Biochemist: The target is an acetyltransferase: MSKYNDLIDDATKLNEKELMEYYGYSGIFGRFQIRMKYINSWTLHRLAFSSPHSGFAIKMQRARGVEIGKNCHFNPYAFIDLIYPKLVHIEDNVTLGSFSMIFAHSNPTANLFLKNGEYPRKVGDVTIKSGAVINPGCIITSGVTIGKNSIVSPGSVVTQDVPDHCVVVGNPARVVKKIE

The starting minibinder is: GFFERDAYRQMQEMLRKVQRYQRQLAELERDRERGRIGDPEYERQRDELVDAMLRLQAFDQFFQ

Predicted structure:
């Protein structure tokens, strides 16, 4: 099969088409709207990311579309998906540790062969339920739910749902104990 | 800036400690699976390792 020859040049167009379809935009004006949407999201995220003040960081993340409940604490240098902020749902009383990353999608951006084959863009909501603690240096991948009052231990990579009231550890993160 | 670089360096140091504890926990899990340690001693050591990892707050402890 000659997919390598056929697919090399158009990943940019496919990426743009995917985003326009997601946002419901079309035509030349739609391309401009996508670019403005990205610039706005990136700018607000940059302000949130570098802020030492949790309240300000949360305001910036809400402004770009992240759903964030009451009484949360965001530490500096937390990353939240730049493209799909509306698919990240953070409930009440959540603590988000420094240098943690939340991704609501994956995409082999530069590779049309992979995108048209086994590794297309995938998008999946991330939900962090009430009272959960995301410790520093964690990675939360697309489509994951972190259960109520659960603790994601520092440096964990979470690729599967985390039940309520447990501690998870590692890469990949696994439940190591229940919280009574 | 300097503040960001210092925070990143502290995070890297914390993550090296985390990796060591994660390896110890993995070894403890293998010992349990192979019958080398009983459940009460496993739970005691597991809880000590988990508590040690959770104390690694690094940079965040200044923003509590």
């Amino acid at each position: 099969m000659s997919k390598y020859n056929d697919l090399i040049d158009d990943a940019t167009k496919l990426n743009e088409k995917e985003l326009m379809e997601y946002y419901g935009y079309s035509g030349i004006f739609g391309r401009f709207q996508i670019r403005m949407k990205y610039i706005n999201s990136w700018t607000l995220h940059r302000l949130a990311f570098s802020s030492p003040h949790s309240g300000f960081a949360i305001k910036m993340q809400r402004a770009r579309g992240v759903e964030i409940g009451k009484n949360c604490h965001f530490n500096p240098y937390a990353f939240i998906d730049l493209i799909y902020p509306k698919l990240v749902h953070i409930e009440d009383n959540v603590t988000l540790g420094s240098f943690s990353m939340i991704f609501a999608h994956s995409n082999p951006t530069a590779n049309l062969f992979l995108k048209n084959g086994e590794y297309p863009r995938k998008v999946g909501d991330v939900t962090i339920k009430s009272g959960a603690v995301i410790n520093p240096g964690c990675i939360i991948t697309s489509g994951v739910t972190i259960g109520k009052n659960s603790i994601v231990s520092p440096g964990s990579v979470v690729t599967q749902d985390v039940p309520d009231h447990c501690v998870v550890v590692g890469n990949p993160a696994r439940v190591v104990k229940k919280i009574e | 800036g300097f503040f960001e670089r210092d925070a990143y360096r502290q995070m890297q140091e914390m993550l090296r400690k985390v990796q060591r504890y994660q390896r110890q926990l993995a070894e403890l899990e293998r010992d349990r699976e192979r019958g080398r340690i009983g459940d009460p001693e496993y739970e005691r050591q597991r809880d000590e390792l988990v508590d040690a990892m959770l104390r690694l707050q690094a940079f965040d402890q200044f923003f509590q």

Structural biologist: All structures and binding effects here are computed, not measured.

Biochemist: Does A7G/V18Y/L54F preserve binding?

Structural biologist: No, predicted binding falls sharply. Originally, binder A7 rests against target Y77 and F99, V18 against target P154, and L54 against target I151 and S153. The variant cannot be placed reliably, so crowding by the new rings is only a guess.

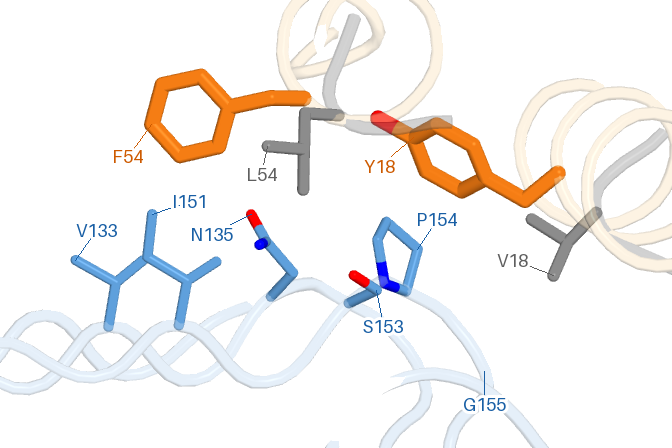
Binder L54F and V18Y near target I151, S153 and P154, with old side chains gray, new ones orange and target residues blue. In every panel, a dashed line is a polar contact in that particular model; some don't hold up in repeat predictions, and the text doesn't count them.

Biochemist: Is V18N/Q57T/D60L tighter, looser or the same?

Structural biologist: Much looser, as modelled. Binder N18 hydrogen-bonds to the target's P154 backbone and T57 adds packing, but leucine at loop position 60 loses aspartate's hydrogen bonds to target N75 and S98. Grease may suit that polar patch poorly.

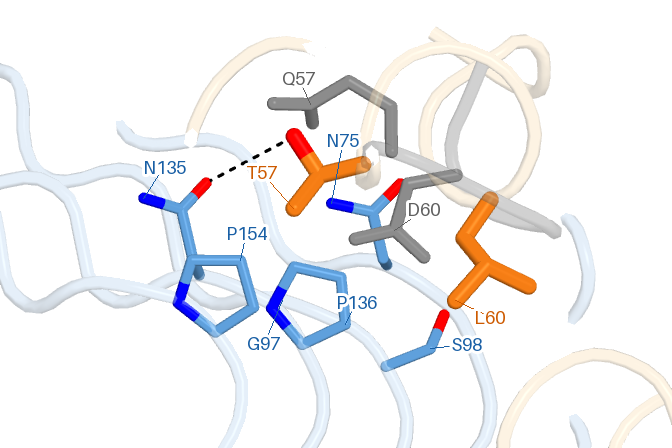
Binder D60L and Q57T near target N75, S98, N135 and P136.

Biochemist: Is E4D/M11F/L28V likely to harm binding?

Structural biologist: No, it is predicted to help, and becomes the running best. In the binder's first helix, D4 adds a hydrogen bond to target Y77, while F11 lies against target F99 and G137, plausibly a favorable meeting of aromatic rings. Binder position 28 remains without lasting contact, and E29 gains a salt bridge to target R174. No substitution can claim sole credit.

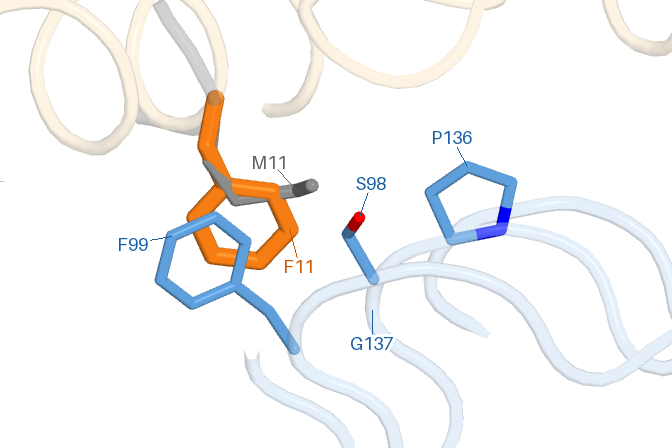
Binder M11F near target F99, P136 and G137.

Biochemist: Does A7G/M14K/Q22H make the association less stable?

Structural biologist: Yes, computed stability drops. Binder H22 gains a hydrogen bond to the target's P154 backbone, but G7 lets go of target Y77 and F99, and K14 of target P136 and P154. The lost nonpolar packing probably outweighs the gain.

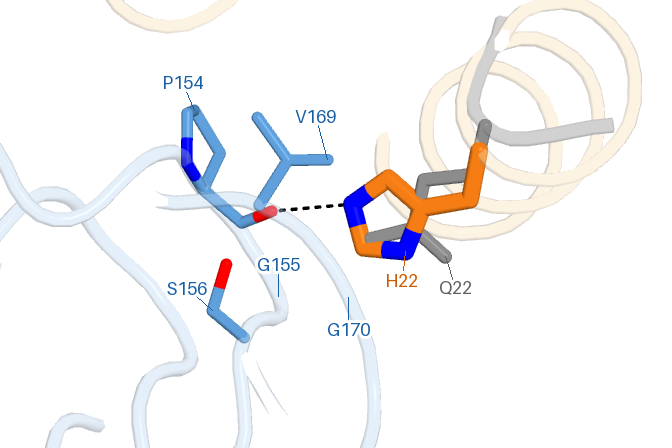
Binder Q22H near target P154, G155 and V169.

Biochemist: Does Q22H/E43R/V50L enhance affinity over the running best?

Structural biologist: No, predicted affinity is comparable, so it isn't kept. Binder H22 repeats its bond, R43 stays clear, and L50 in the second helix settles against target V167, V176 and K177. However, binder L54 leaves target I151 and S153, perhaps cancelling the gains.

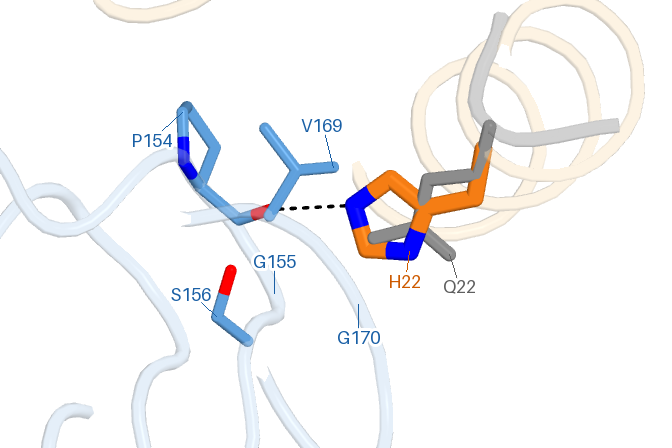
Binder Q22H beside target P154, V169 and G170.

Biochemist: Does binding survive D4S/Q22M/R46D?

Structural biologist: It is predicted to be greatly reduced, with no dependable structure. Binder D4 normally bonds to target Y77 and Q22 skims the target's P154 loop. Binder R46 lies against target K177 despite their like charges, yet reversing that charge doesn't rescue this combination.

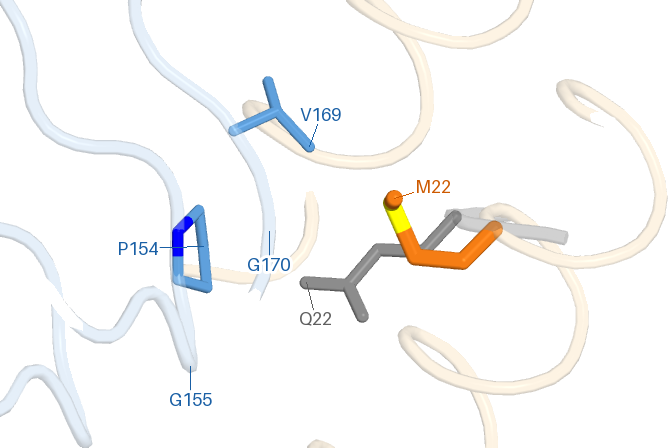
Binder Q22M near target P154, G155 and G170.

Biochemist: What is the verdict on F11V/L54R/Q64S?

Structural biologist: Far looser, by prediction. Binder V11 keeps target F99 but loses G137, and terminal S64 merely brushes target H73. Binder R54 gives up leucine's packing and only grazes target I151, suggesting that charge fits this strand surface badly.

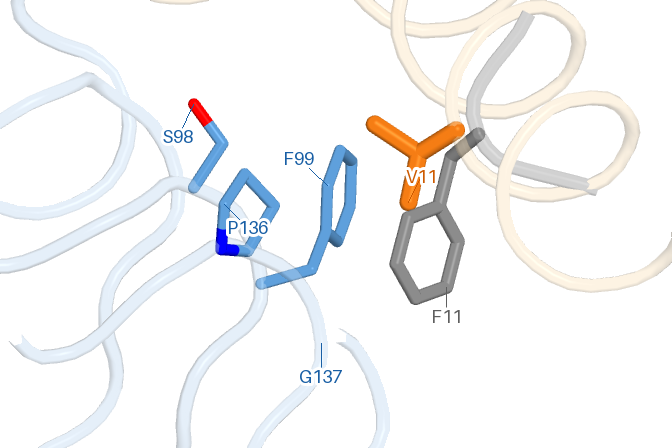
Binder F11V near target F99 and G137.

Biochemist: Would A7L/F11L/F63H be harmful?

Structural biologist: Yes, the expected harm is large. Binder L7 retains alanine's partners, but L11 loses target G137 and D4 loses target Y77. Binder F63 sits against target P52 and P76, with its backbone bonded to target H73; the more polar histidine scarcely reaches P76.

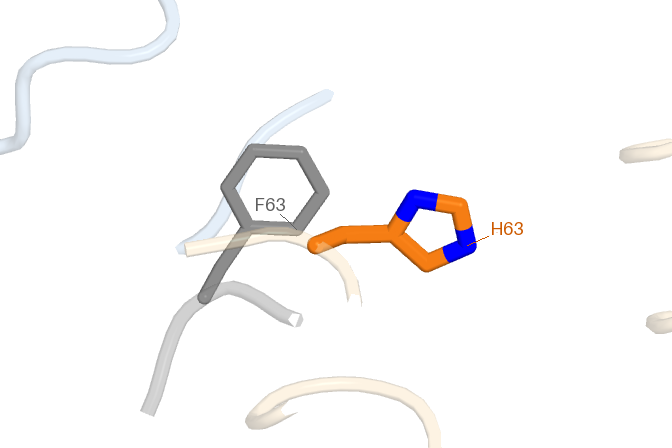
Binder F63H, with the old binder laid onto the new pose.

Biochemist: Does G1S/M53L/D60E destabilize the complex?

Structural biologist: No, modelled stability is about the same, and the running best stands. Binder S1 stays free, and L53 covers target V169 as methionine does. Binder E60 loses the bonds to target N75 and S98, so they seem dispensable here; retaining negative charge may matter more.

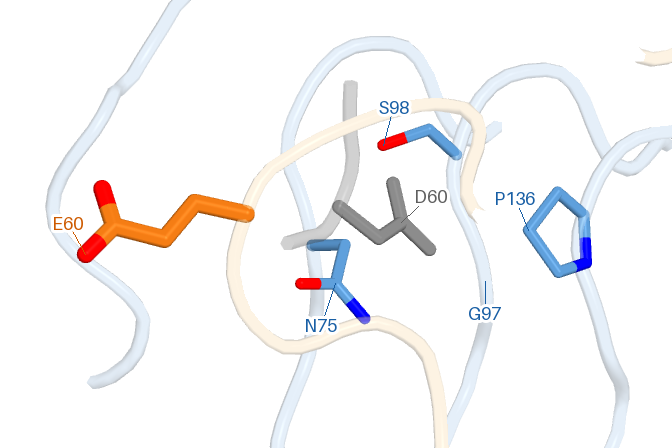
Binder D60E near target N75 and S98.

Biochemist: Is affinity enhanced by D4V/V18Y/E29Y?

Structural biologist: No, predicted affinity is greatly diminished. The binder loses the acids that engage target Y77 and R174, and gains bulk at the position facing target P154. Without a trustworthy structure, the cause stays open.

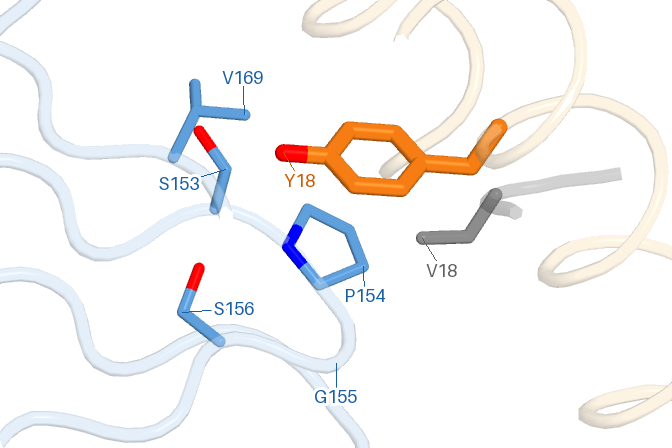
Binder V18Y near target S153, P154 and G155.

Biochemist: Is binding preserved with D47S/L56F/D60S?

Structural biologist: No, computed binding drops steeply, and the binder's placement is uncertain. Serine cannot reproduce binder D47's salt bridge to target K177 or D60's charge beside target N75. Binder L56 only skims target P136 and P154, and what its replacement does is unclear.

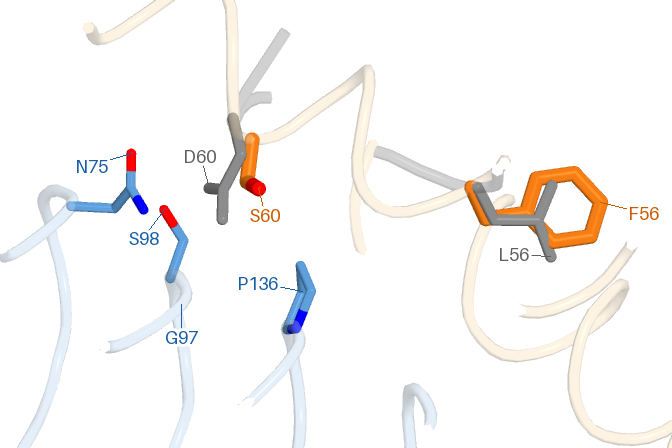
Binder D60S and L56F near target N75, S98 and P136.

Biochemist: Tighter, looser or the same for F3M/L56N/D60N?

Structural biologist: Much looser in the prediction, and the binder shifts. Its M3 reaches target F99, but N56 and N60 hold no lasting contacts, and D4 leaves target Y77. Asparagine resembles aspartate without the charge, again hinting that charge matters, though this round doesn't isolate it.

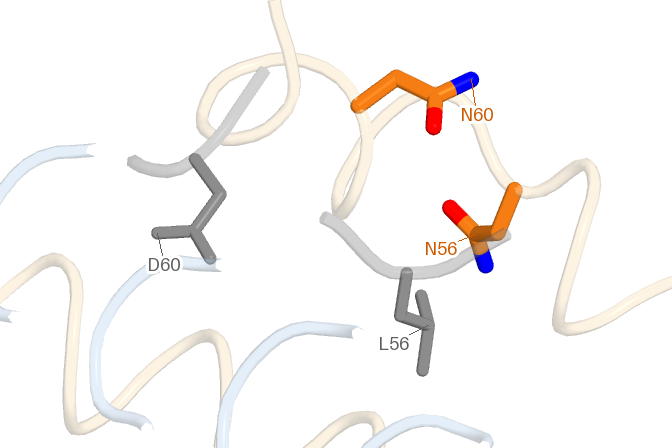
Binder D60N and L56N, with the old binder laid onto the new pose.

Biochemist: Is D6W/Q22H/Q57S likely to hurt?

Structural biologist: No, predicted binding improves, making this the running best. Where glutamine only brushes the target, binder H22 bonds to the target's P154 backbone and nestles against G155, V169 and G170. Glycines plausibly leave room for its ring. Binder W6 and S57 make no persistent contact, while F59 gains target S98 and F99. Since H22 also appears in rounds without improvement, its companions seem to matter.

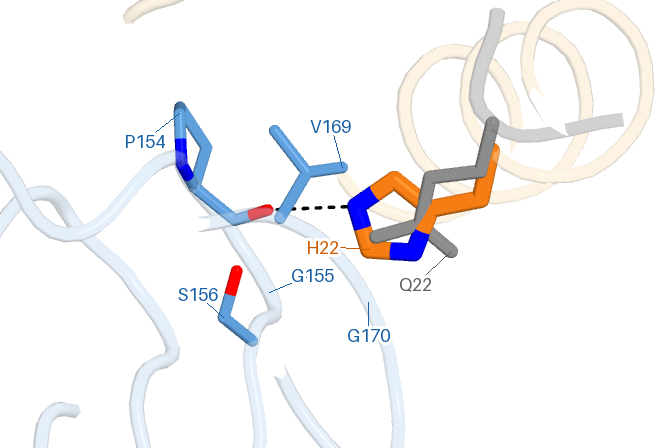
Binder Q22H near target P154, G155, V169 and G170.

Biochemist: Does A7S/E29D/R46Y weaken the association?

Structural biologist: Yes, severely, as modelled. Binder S7 and D29 keep their partners. Binder Y46 trades arginine's bond to the target's V176 backbone for one to target R174, and binder H22 loses its bond to target P154. Those lost backbone bonds may contribute.

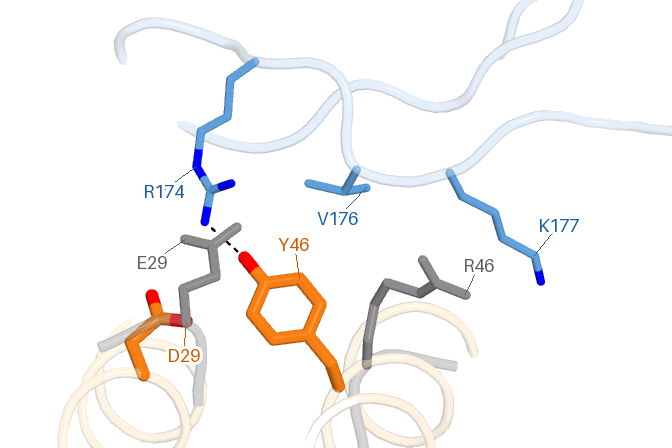
Binder R46Y and E29D near target R174, V176 and K177.

Biochemist: Does L25Y/F59Q/F63V raise affinity?

Structural biologist: No, expected affinity is diminished. Binder Y25 keeps target V176 but loses V169. In the binder's tail, Q59 abandons the patch around target Y77, and V63 moves from target P52 and P76 to P136. Lost hydrophobic cover is a plausible cause.

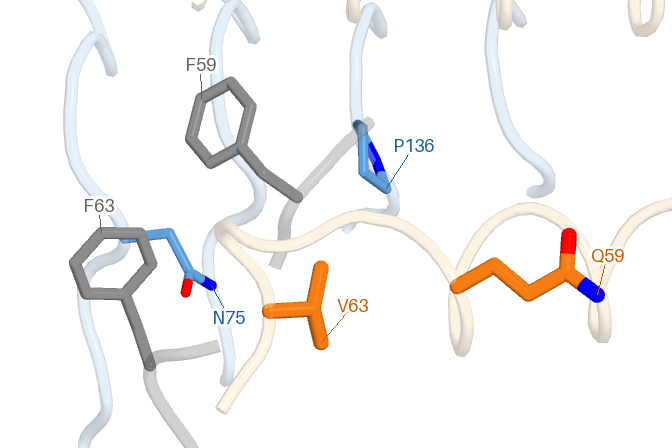
Binder F63V and F59Q near target N75 and P136, with the old binder laid onto the new pose.

Biochemist: Does V18A/P40E/F59I preserve binding?

Structural biologist: Predicted binding is preserved and improved, so this becomes the running best. Binder A18 still meets target P154, and I59 keeps target P76, Y77 and S98 while losing F99. Binder position 40 stays off the interface. The contacts don't readily explain the gain; replacing proline might alter the second helix favorably.

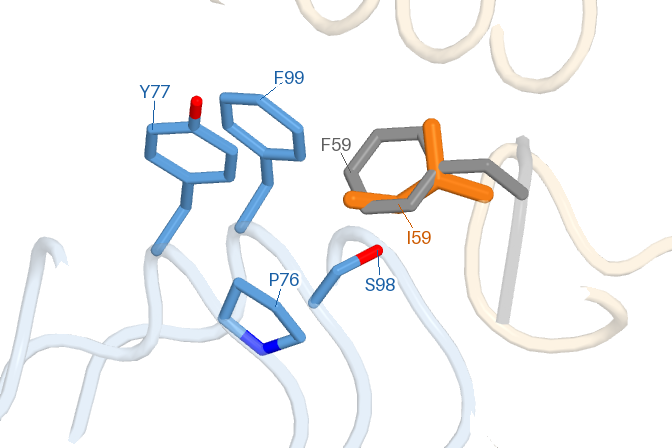
Binder F59I near target P76, Y77, S98 and F99.

Biochemist: And the verdict on A18Y/R46Y/D47Q?

Structural biologist: Far looser, by computation. Binder Y18 still touches target P154, but H22 loses its bond there, possibly through crowding. Binder Y46 forfeits the bond to the target's V176 backbone, and Q47 the salt bridge to target K177.

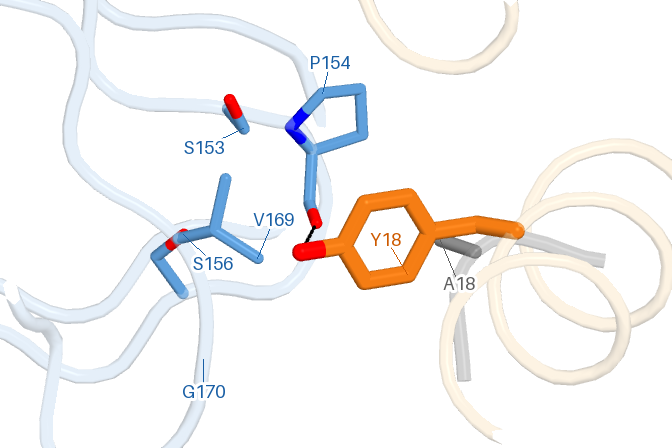
Binder A18Y near target S153, P154 and V169.

Biochemist: Which design is best overall?

Structural biologist: The one from round sixteen, carrying E4D/D6W/M11F/V18A/Q22H/L28V/P40E/Q57S/F59I and predicted to bind far better than the start: GFFDRWAYRQFQEMLRKAQRYHRQLAEVERDRERGRIGDEEYERQRDELVDAMLRLSAIDQFFQ

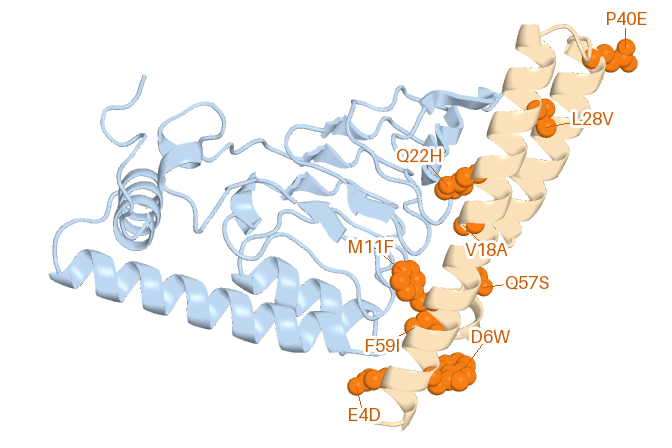
The final complex, with the target pale blue, the binder pale orange and side chains that differ from the start as orange spheres.

Biochemist: What does this target want from a binder?

Structural biologist: The predictions favor nonpolar packing bordered by polar links, though grouped substitutions make each preference an inference. On the binder's first helix, they favor D4 and A7 against target Y77, aromatic F11 against target F99, and nonpolar M14 against target P136. A small residue at binder position 18 and histidine at 22 suit the target's P154 loop.

Along the target's strands, they favor aliphatic side chains at binder positions 25, 53 and 54, with binder E29, R46 and D47 engaging target R174, the V176 backbone and K177, respectively. The binder's tail does best with a hydrophobic residue at 59, an acid at 60 and phenylalanine at 63.

In the binder, they argue against glycine at 7, tyrosine at 18, positive charge at 14 or 54, replacing R46, shrinking F11 or F63, and neutralizing D4, D47 or D60.